# Recognition of a helical surface on a DinB-like protein

A phenylalanine, the second of an adjacent pair in one helix, is the landmark of this binding site on a DinB-like domain-containing protein from Mycobacteriaceae. The design that addresses it is a helical minibinder of 89 residues. All structures and binding effects described here come from computation, not experiment.

Target sequence: MGALIKHVTNCQRGWMQRVAAAPELCERDKRPMDSQAADYQNEFVMRTDETLADLLAAFDKQNAETMRLLESVDLGAAVPVPHDVPWFPSDVAAWSVRWVFFHMIEELARHAGHGDIIRESIDGATLYELLAGLEDWPATEWLTPWKPPTHR

Starting binder: SLFQAAAILDQPLMFFADNPGDPKEIRKAFLKLLKTADEILRDLADPDADPRDIARKEQKLFRQKQDLLRKRAKKQGPEALAMVMQFFN

Predicted complex (target, then binder):
């Protein structure tokens, strides 16, 4: 979970750096492609000198910066799309700031889904079983409402 | 899957990415969505978190996305609204 928090923090930081630099190309995107790819891969690994508490503090700090920027930015402003890398579209010259925020919410939800799969692998409870337990759904052949374990 | 259920509304939301709409409404909606997503991710990192609270927040995120879609489609017209309502089941 720490590596996931590290990754979503860095994704958010990168997107907000692009928004803040608009309409100019962000310094982050001027770096060589191999350097950008290496940094991305390192975001999925906790270093031995990194603690979960530090990563959560960085996450909270970045979230606050994102919210602050959202209050003042021009949602229609053009964010340049880097075209010298394979992971961005080659046929889009710019994103709107509004597009960037929709995309970032999608990325956060996607990574929450990955985190939920990891959580489910530990406790065995699916989202629908948890919702069924919360809302007192009747048990069926294919859905058993979740209950907390009797010992914790 | 749980991931697909949480993401199902992102595709129709991206449909409105180039529609300027009312900036005050959109900023307010983004603030709510970002806060809820951040809370879910923080709870997922907490080994002591109750998974029912996580599920409640994921349901909240889904409802917040529905509300935004409904508002954006309603302003665009009845055909846009009918299109997005198919995602609300």
């Amino acid at each position: 979970m720490g590596a996931l928090i590290k990754h979503v923090t860095n994704c958010q930081r990168g997107w907000m750096q692009r928004v803040a630099a608009a309409p100019e190309l962000c310094e982050r995107d001027k770096r060589p492609m191999d350097s950008q790819a290496a940094d991305y891969q390192n975001e999925f690994v906790m270093r031995t000198d990194e603690t979960l508490a530090d990563l959560l503090a960085a996450f909270d700090k970045q979230n606050a910066e994102t919210m602050r920027l959202l209050e003042s930015v021009d949602l229609g402003a053009a964010v340049p799309v880097p075209h010298d890398v394979p992971w961005f579209p080659s046929d889009v010259a710019a994103w709107s700031v509004r597009w960037v925020f929709f995309h970032m919410i999608e990325e956060l939800a996607r990574h929450a889904g990955h985190g939920d799969i990891i959580r489910e692998s530990i406790d065995g409870a699916t989202l629908y079983e948890l919702l069924a337990g919360l809302e007192d759904w009747p048990a069926t052949e294919w859905l058993t409402p979740w209950k907390p374990p009797t010992h914790r | 899957s749980l991931f697909q259920a949480a993401a199902i509304l992102d595709q129709p939301l991206m449909f409105f990415a180039d529609n300027p709409g009312d900036p005050k409404e959109i900023r307010k909606a983004f603030l709510k969505l970002l806060k809820t997503a951040d809370e879910i991710l923080r709870d997922l990192a907490d080994p002591d978190a109750d998974p029912r609270d996580i599920a409640r927040k994921e349901q909240k995120l889904f409802r917040q996305k529905q509300d935004l879609l409904r508002k954006r489609a309603k302003k665009q017209g009845p055909e846009a609204l009918a299109m997005v309502m198919q995602f609300f089941n």

The landmark is target Phe102, initially met by binder Leu13, Met14, Phe30 and Leu68. Each round mutates the parent, the best design so far, and is judged against it. Mutated positions always belong to the binder.

## 1. Asn19Lys, Ile54Thr and Arg72Glu

Predicted affinity is essentially unchanged, and the parent stays. In helix 4, Arg72 only grazes target Arg98 and Phe102, whereas Glu72 forms a salt bridge with Arg98. Lys19 preserves the loop's backbone hydrogen bond to that arginine, and Thr54 gives up a marginal contact with target Arg119. The new charge pair brings no net gain in this combination.

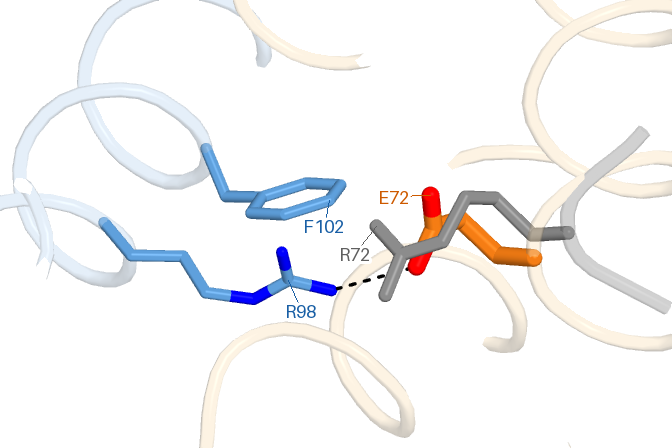
Arg72Glu beside target Arg98 and Phe102, with the old side chain gray, the new one orange and target residues blue. These views use one predicted model apiece and draw its polar contacts as dashes; only those that persist from model to model count as bonds in the text.

## 2. Leu13Met, Arg52Met and Arg56Val

Again predicted affinity holds level, so nothing is adopted. Met13 meets target Phe102 as leucine does. In helix 4, Met52 retains target Leu134 and Trp146 but loses Pro148, while Val56 still touches Leu134. The arginines probably serve this patch through their hydrocarbon stems, which nonpolar residues can replace.

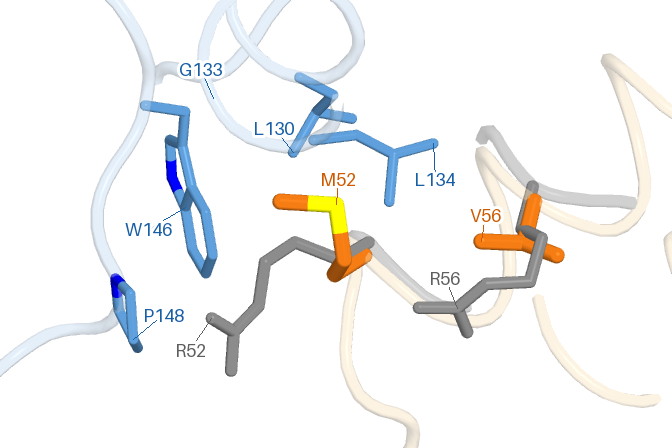
Arg52Met and Arg56Val near target Leu134, Trp146 and Pro148.

## 3. Phe30Trp and Leu44His

Predicted affinity decreases sharply, and the pair is discarded. Phe30, in helix 3, lies among target Leu70, Arg98, Phe101, Phe102 and Ile105. Tryptophan keeps these partners and adds Leu75. Farther along the helix, His44 loses target Arg119 but hydrogen-bonds to Asp116 and the Ala112 backbone. The added contacts do not explain the loss; crowding by the indole or the cost of burying histidine might.

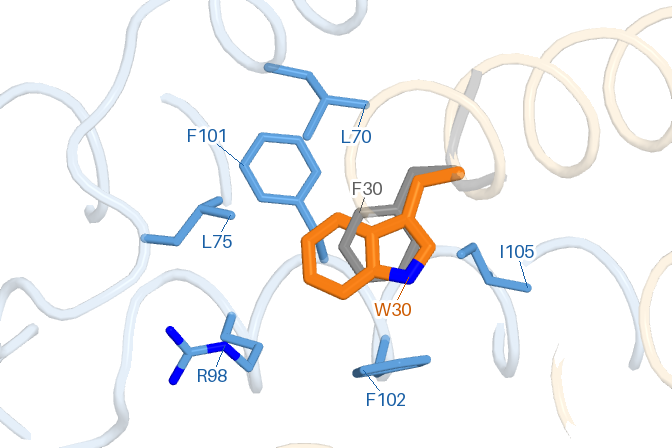
Phe30Trp among target Leu70, Leu75, Phe101, Phe102 and Ile105, with the old binder laid onto the new pose.

## 4. Arg27His, Phe30Trp and Ala55Met

This combination brings a large decrease in predicted affinity and is dropped. The variant cannot be placed reliably, so only the parent's contacts offer clues. Arg27 hydrogen-bonds to the backbone of target Leu70 and Val73, a reach that histidine probably lacks. Trp30 and Met55 both add bulk at occupied sites, the latter against target Leu130 and Leu131.

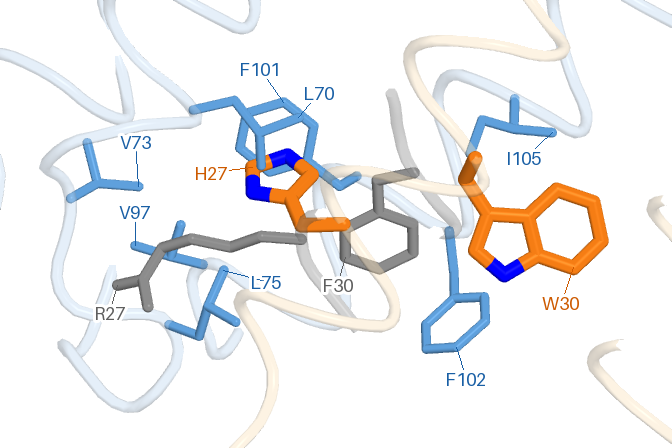
Arg27His and Phe30Trp near target Leu70, Val73 and Phe101, with the variant laid onto the parent's pose.

## 5. Ala7Gln, Asp10Ala and Gln59Arg

Predicted affinity increases, and this variant becomes the parent. In helix 4, Arg59 turns a hydrogen bond with target Glu135 into a salt bridge while staying against Leu131. In helix 1, Ala10 removes a carboxylate from beside target Glu106, which now meets binder Gln11 and hydrogen-bonds to the Leu13 backbone. Position 7 has no lasting target contact before or after. Better charge matching is a plausible cause, although the mutations are not separated.

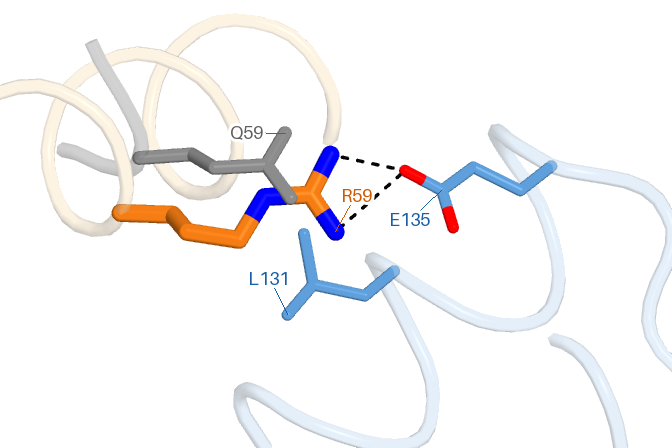
Gln59Arg with target Leu131 and Glu135.

## 6. Ile26Leu, Leu31Lys and Arg70Ile

A further increase in predicted affinity carries all three mutations forward. In helix 3, Ile26 touches only target Leu75, but Leu26 also reaches Arg98 and Phe102. Lys31 keeps leucine's contacts with target Met67 and Leu70 and adds a salt bridge to Glu71. Lysine suits such a boundary, with a nonpolar stem for the patch and a charged tip for its rim. Binder position 70 stays clear of the target.

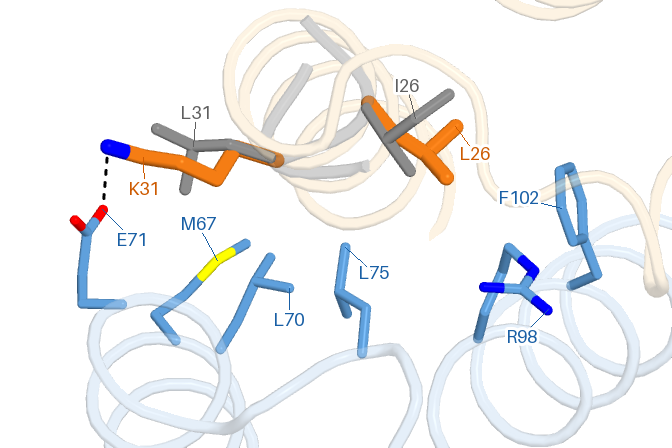
Leu31Lys and Ile26Leu with target Met67, Leu70, Glu71, Leu75, Arg98 and Phe102.

## 7. Leu26Ala and Phe30Leu

Predicted affinity decreases, leaving the round 6 design as parent. Ala26 loses target Arg98 and Phe102 and scarcely reaches Leu75. Leu30 picks up Leu75 but lets go of Ile105. Shrinking both side chains probably leaves this hydrophobic surface poorly covered.

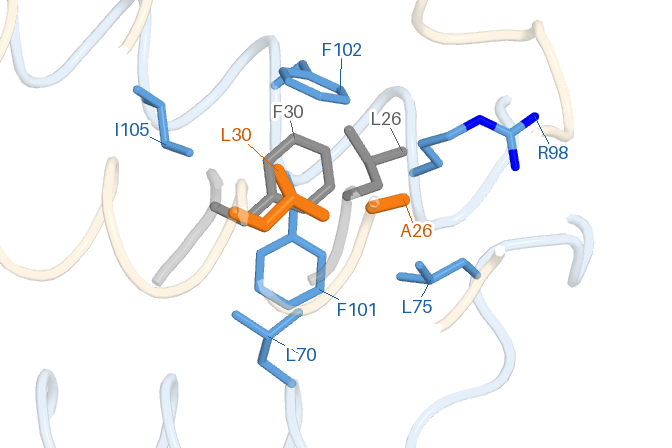
Phe30Leu and Leu26Ala near target Leu75, Arg98, Phe102 and Ile105.

## 8. Phe30Tyr and Lys35Val

With this pair, predicted affinity decreases and the parent is retained. Tyr30 leaves target Phe102, extends toward Thr66, Met67, Met104 and Leu108, and hydrogen-bonds to Gln12. Val35 loses a faint contact with Met67. One possible reading is that the new hydrogen bond does not repay the removal of a hydroxyl from water.

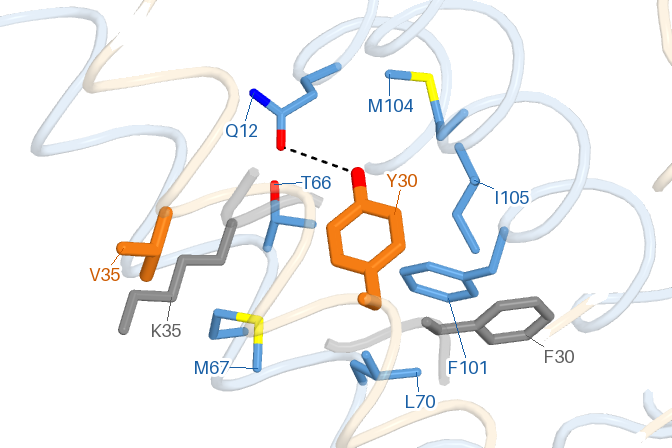
Phe30Tyr and Lys35Val near target Gln12, Thr66, Met67 and Met104.

## 9. Gln4Val, Leu13Val and Leu44Asn

The decrease in predicted affinity is steep, and none is kept. Val4 loses target Ile117. Val13 holds Phe102 but loses Glu106, including the backbone hydrogen bond. Asn44 exchanges leucine's nonpolar contact with target Ala112 for a hydrogen bond to its backbone. Like round 3, this suggests that polarity is unwelcome at position 44, though the other losses may matter as much.

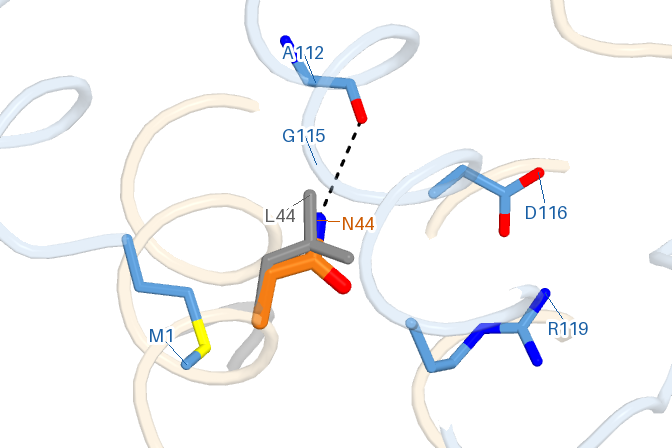
Leu44Asn near target Ala112, Gly115 and Arg119.

## 10. Phe30Ile and Arg56Ala

Here predicted affinity decreases, so the parent stands. Ile30, like leucine before it, gains target Leu75 and loses Ile105. Ala56 only brushes the Leu134 on which arginine rests. A branched side chain may be unable to span the same surface as a phenyl ring, but the shortening at position 56 could also contribute.

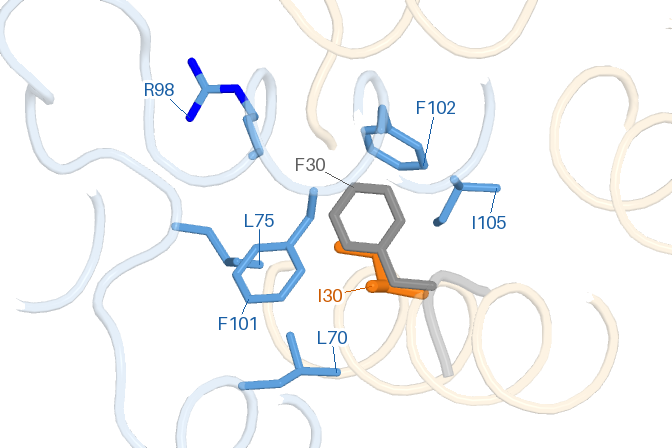
Phe30Ile among target Leu70, Leu75, Phe101, Phe102 and Ile105.

## 11. Ala37Trp and Ala55Val

These mutations decrease predicted affinity and are set aside. Ala37, in helix 3, hardly meets target Leu108. Tryptophan spreads across Leu4, Val8, Phe59, Leu108, His111 and Ala112 and hydrogen-bonds to the Leu108 backbone. Val55 keeps alanine's partners. Meanwhile, binder Ala17 and Asn19 lose their backbone hydrogen bonds to target Arg98, suggesting that added bulk in one place disturbs the fit in another.

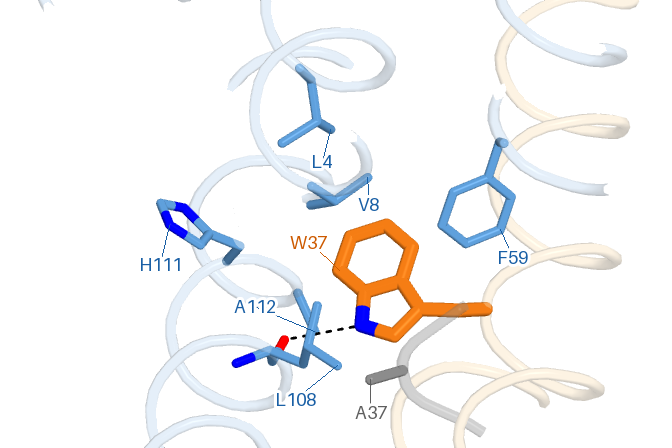
Ala37Trp among target Leu4, Val8, Phe59, Leu108, His111 and Ala112.

## 12. Leu26Ala and Lys35Tyr

Predicted affinity decreases, and the parent continues. Tyr35 skims target Met67 just as lysine does, while Ala26 again withdraws from Arg98 and Phe102. Binder Gln11 and Leu13 also lose interactions with target Glu106. The shared result with round 7 points toward a need for a larger side chain at position 26.

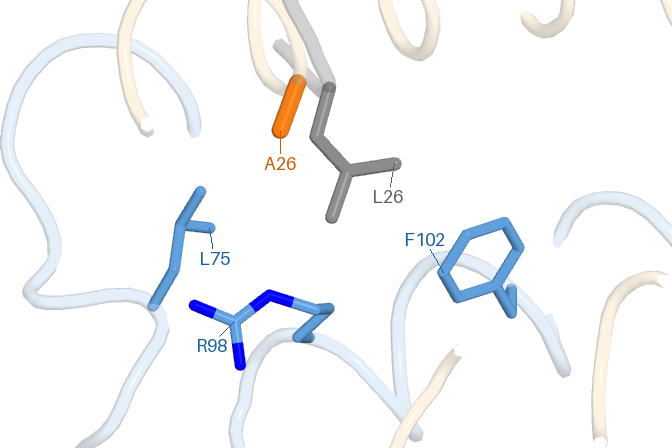
Leu26Ala near target Leu75, Arg98 and Phe102.

## 13. Leu41Lys and Leu61Gln

Predicted affinity decreases greatly, and the variant is rejected. No dependable binding geometry emerges. In the parent, Leu41 of helix 3 nestles among target Leu4, Val8, Phe59, Leu108, His111 and Ala112, and Leu61 of helix 4 rests on Ala109. Lysine would put a charge into a largely nonpolar pocket, and glutamine would make a second contact polar.

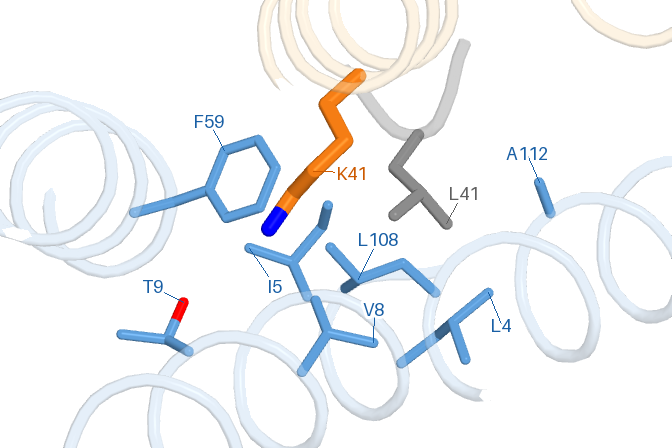
Leu41Lys near target Leu4, Val8, Phe59 and Leu108, with the variant laid onto the parent's pose.

## 14. Leu41Lys, Arg52Asp and Ile54Leu

Another large decrease in predicted affinity leaves the parent in place. The complex is again too uncertain for contacts to be read. Aspartate lacks the long stem that Arg52 lays against target Leu130, Leu134, Trp146 and Pro148, while Ile54 has only slight contacts to lose. Lys41, shared with round 13, is the leading suspect.

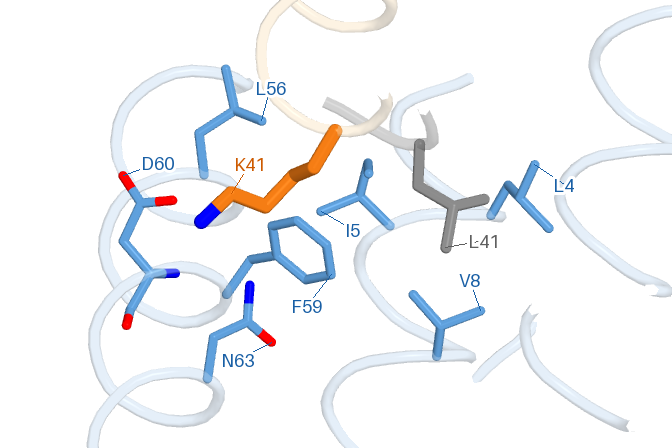
Leu41Lys near target Leu4, Ile5, Val8 and Phe59, with the variant superimposed on the parent's pose.

## 15. Ala17Leu and Phe30Arg

Predicted affinity decreases markedly, and neither mutation is taken up. The variant's position on the target is unresolved. In the parent, Ala17 of helix 2 sits against target Trp99 and Phe102, its backbone bonded to Arg98. Leucine may crowd that approach, and Arg30 would bring a charge into the hydrophobic patch around target Phe101 and Ile105.

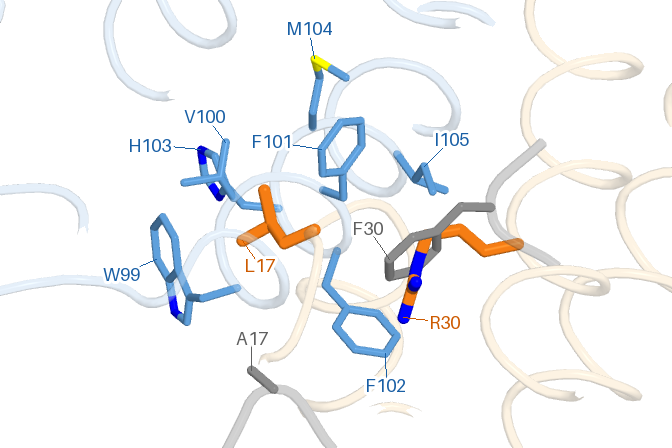
Ala17Leu and Phe30Arg near target Trp99, Phe101, Phe102 and Ile105, with the variant laid onto the parent's pose.

## 16. Asp38Gln and Arg59Ala

There is no appreciable change in predicted affinity, and the parent remains. In helix 3, Gln38 gives up target Phe59 and trades a hydrogen bond with Asn63 for one with Gln12. Binder Ala59 loses the salt bridge to target Glu135 and most of its contact with Leu131. Either that bridge is worth little or Gln38 compensates, which cautions against crediting Arg59 alone for round 5.

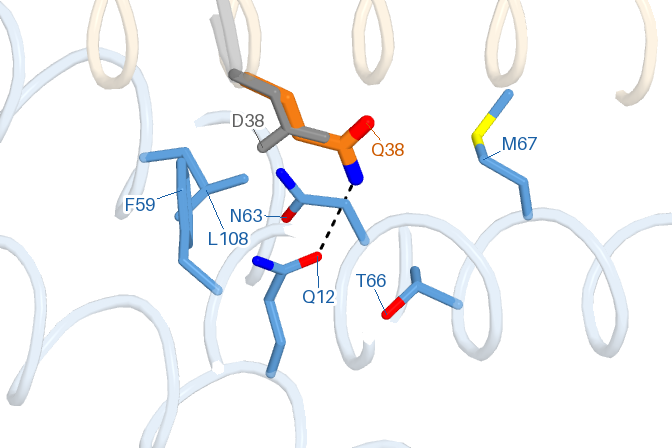
Asp38Gln near target Gln12, Phe59 and Asn63.

## 17. Leu33Ile and Glu58Thr

Predicted affinity increases, and both mutations are kept. In helix 3, Ile33 maintains contact with target Ile105 and adds Leu108. In helix 4, Thr58 stays against target Leu127 while removing a negative charge from beside Asp116. Binder Phe30 shifts from target Phe102 toward Thr66 and Met104. Closer nonpolar fit and reduced repulsion may both contribute.

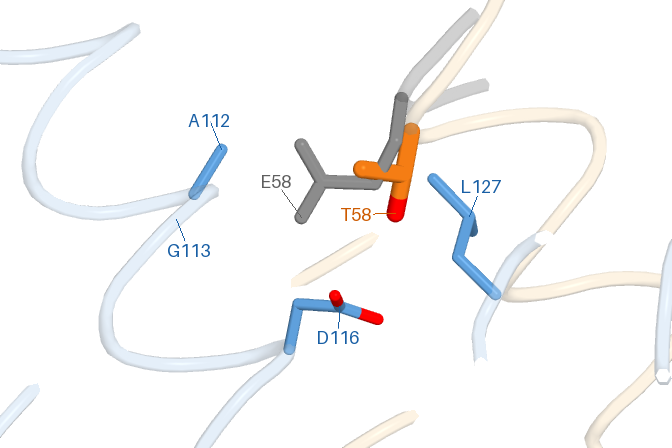
Glu58Thr near target Asp116 and Leu127.

## What the target asks of a binder

The best design is that of round 17, which also carries the mutations of rounds 5 and 6. Its interface is modelled with confidence, and its predicted affinity is far above that of the starting binder.

Final binder: SLFQAAQILAQPLMFFADNPGDPKELRKAFKKILKTADEILRDLADPDADPRDIARKTRKLFRQKQDLLIKRAKKQGPEALAMVMQFFN

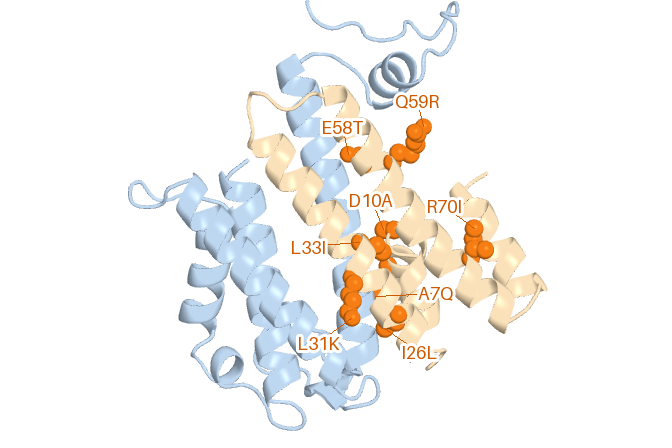
The final complex, with the target pale blue, the binder pale orange and side chains that differ from the start shown as orange spheres.

Because mutations always arrive in groups, each preference is an inference. The predictions favor a hydrophobic face on binder helix 3: leucine at 26 against target Phe102, phenylalanine at 30 against Phe101 and Ile105, isoleucine at 33 against Leu108, leucine at 41 against Val8 and Phe59, and leucine at 44 beside Gly115. Every replacement of Phe30 accompanies a decrease in predicted affinity.

Around this face, they favor retaining binder Leu13 near target Phe102, Arg27 for its bonds to the target backbone, and a long side chain at 52 beside target Trp146. Alanine is the safest choice at binder positions 17, 37 and 55. Binder Lys31 and Arg59 complement target Glu71 and Glu135, although the latter bridge appears dispensable.

The predictions argue against charge in the nonpolar sites at 30 and 41, polar groups at 44, shortening at 26, and acidic residues at 10 and 58, where the target presents carboxylates of its own.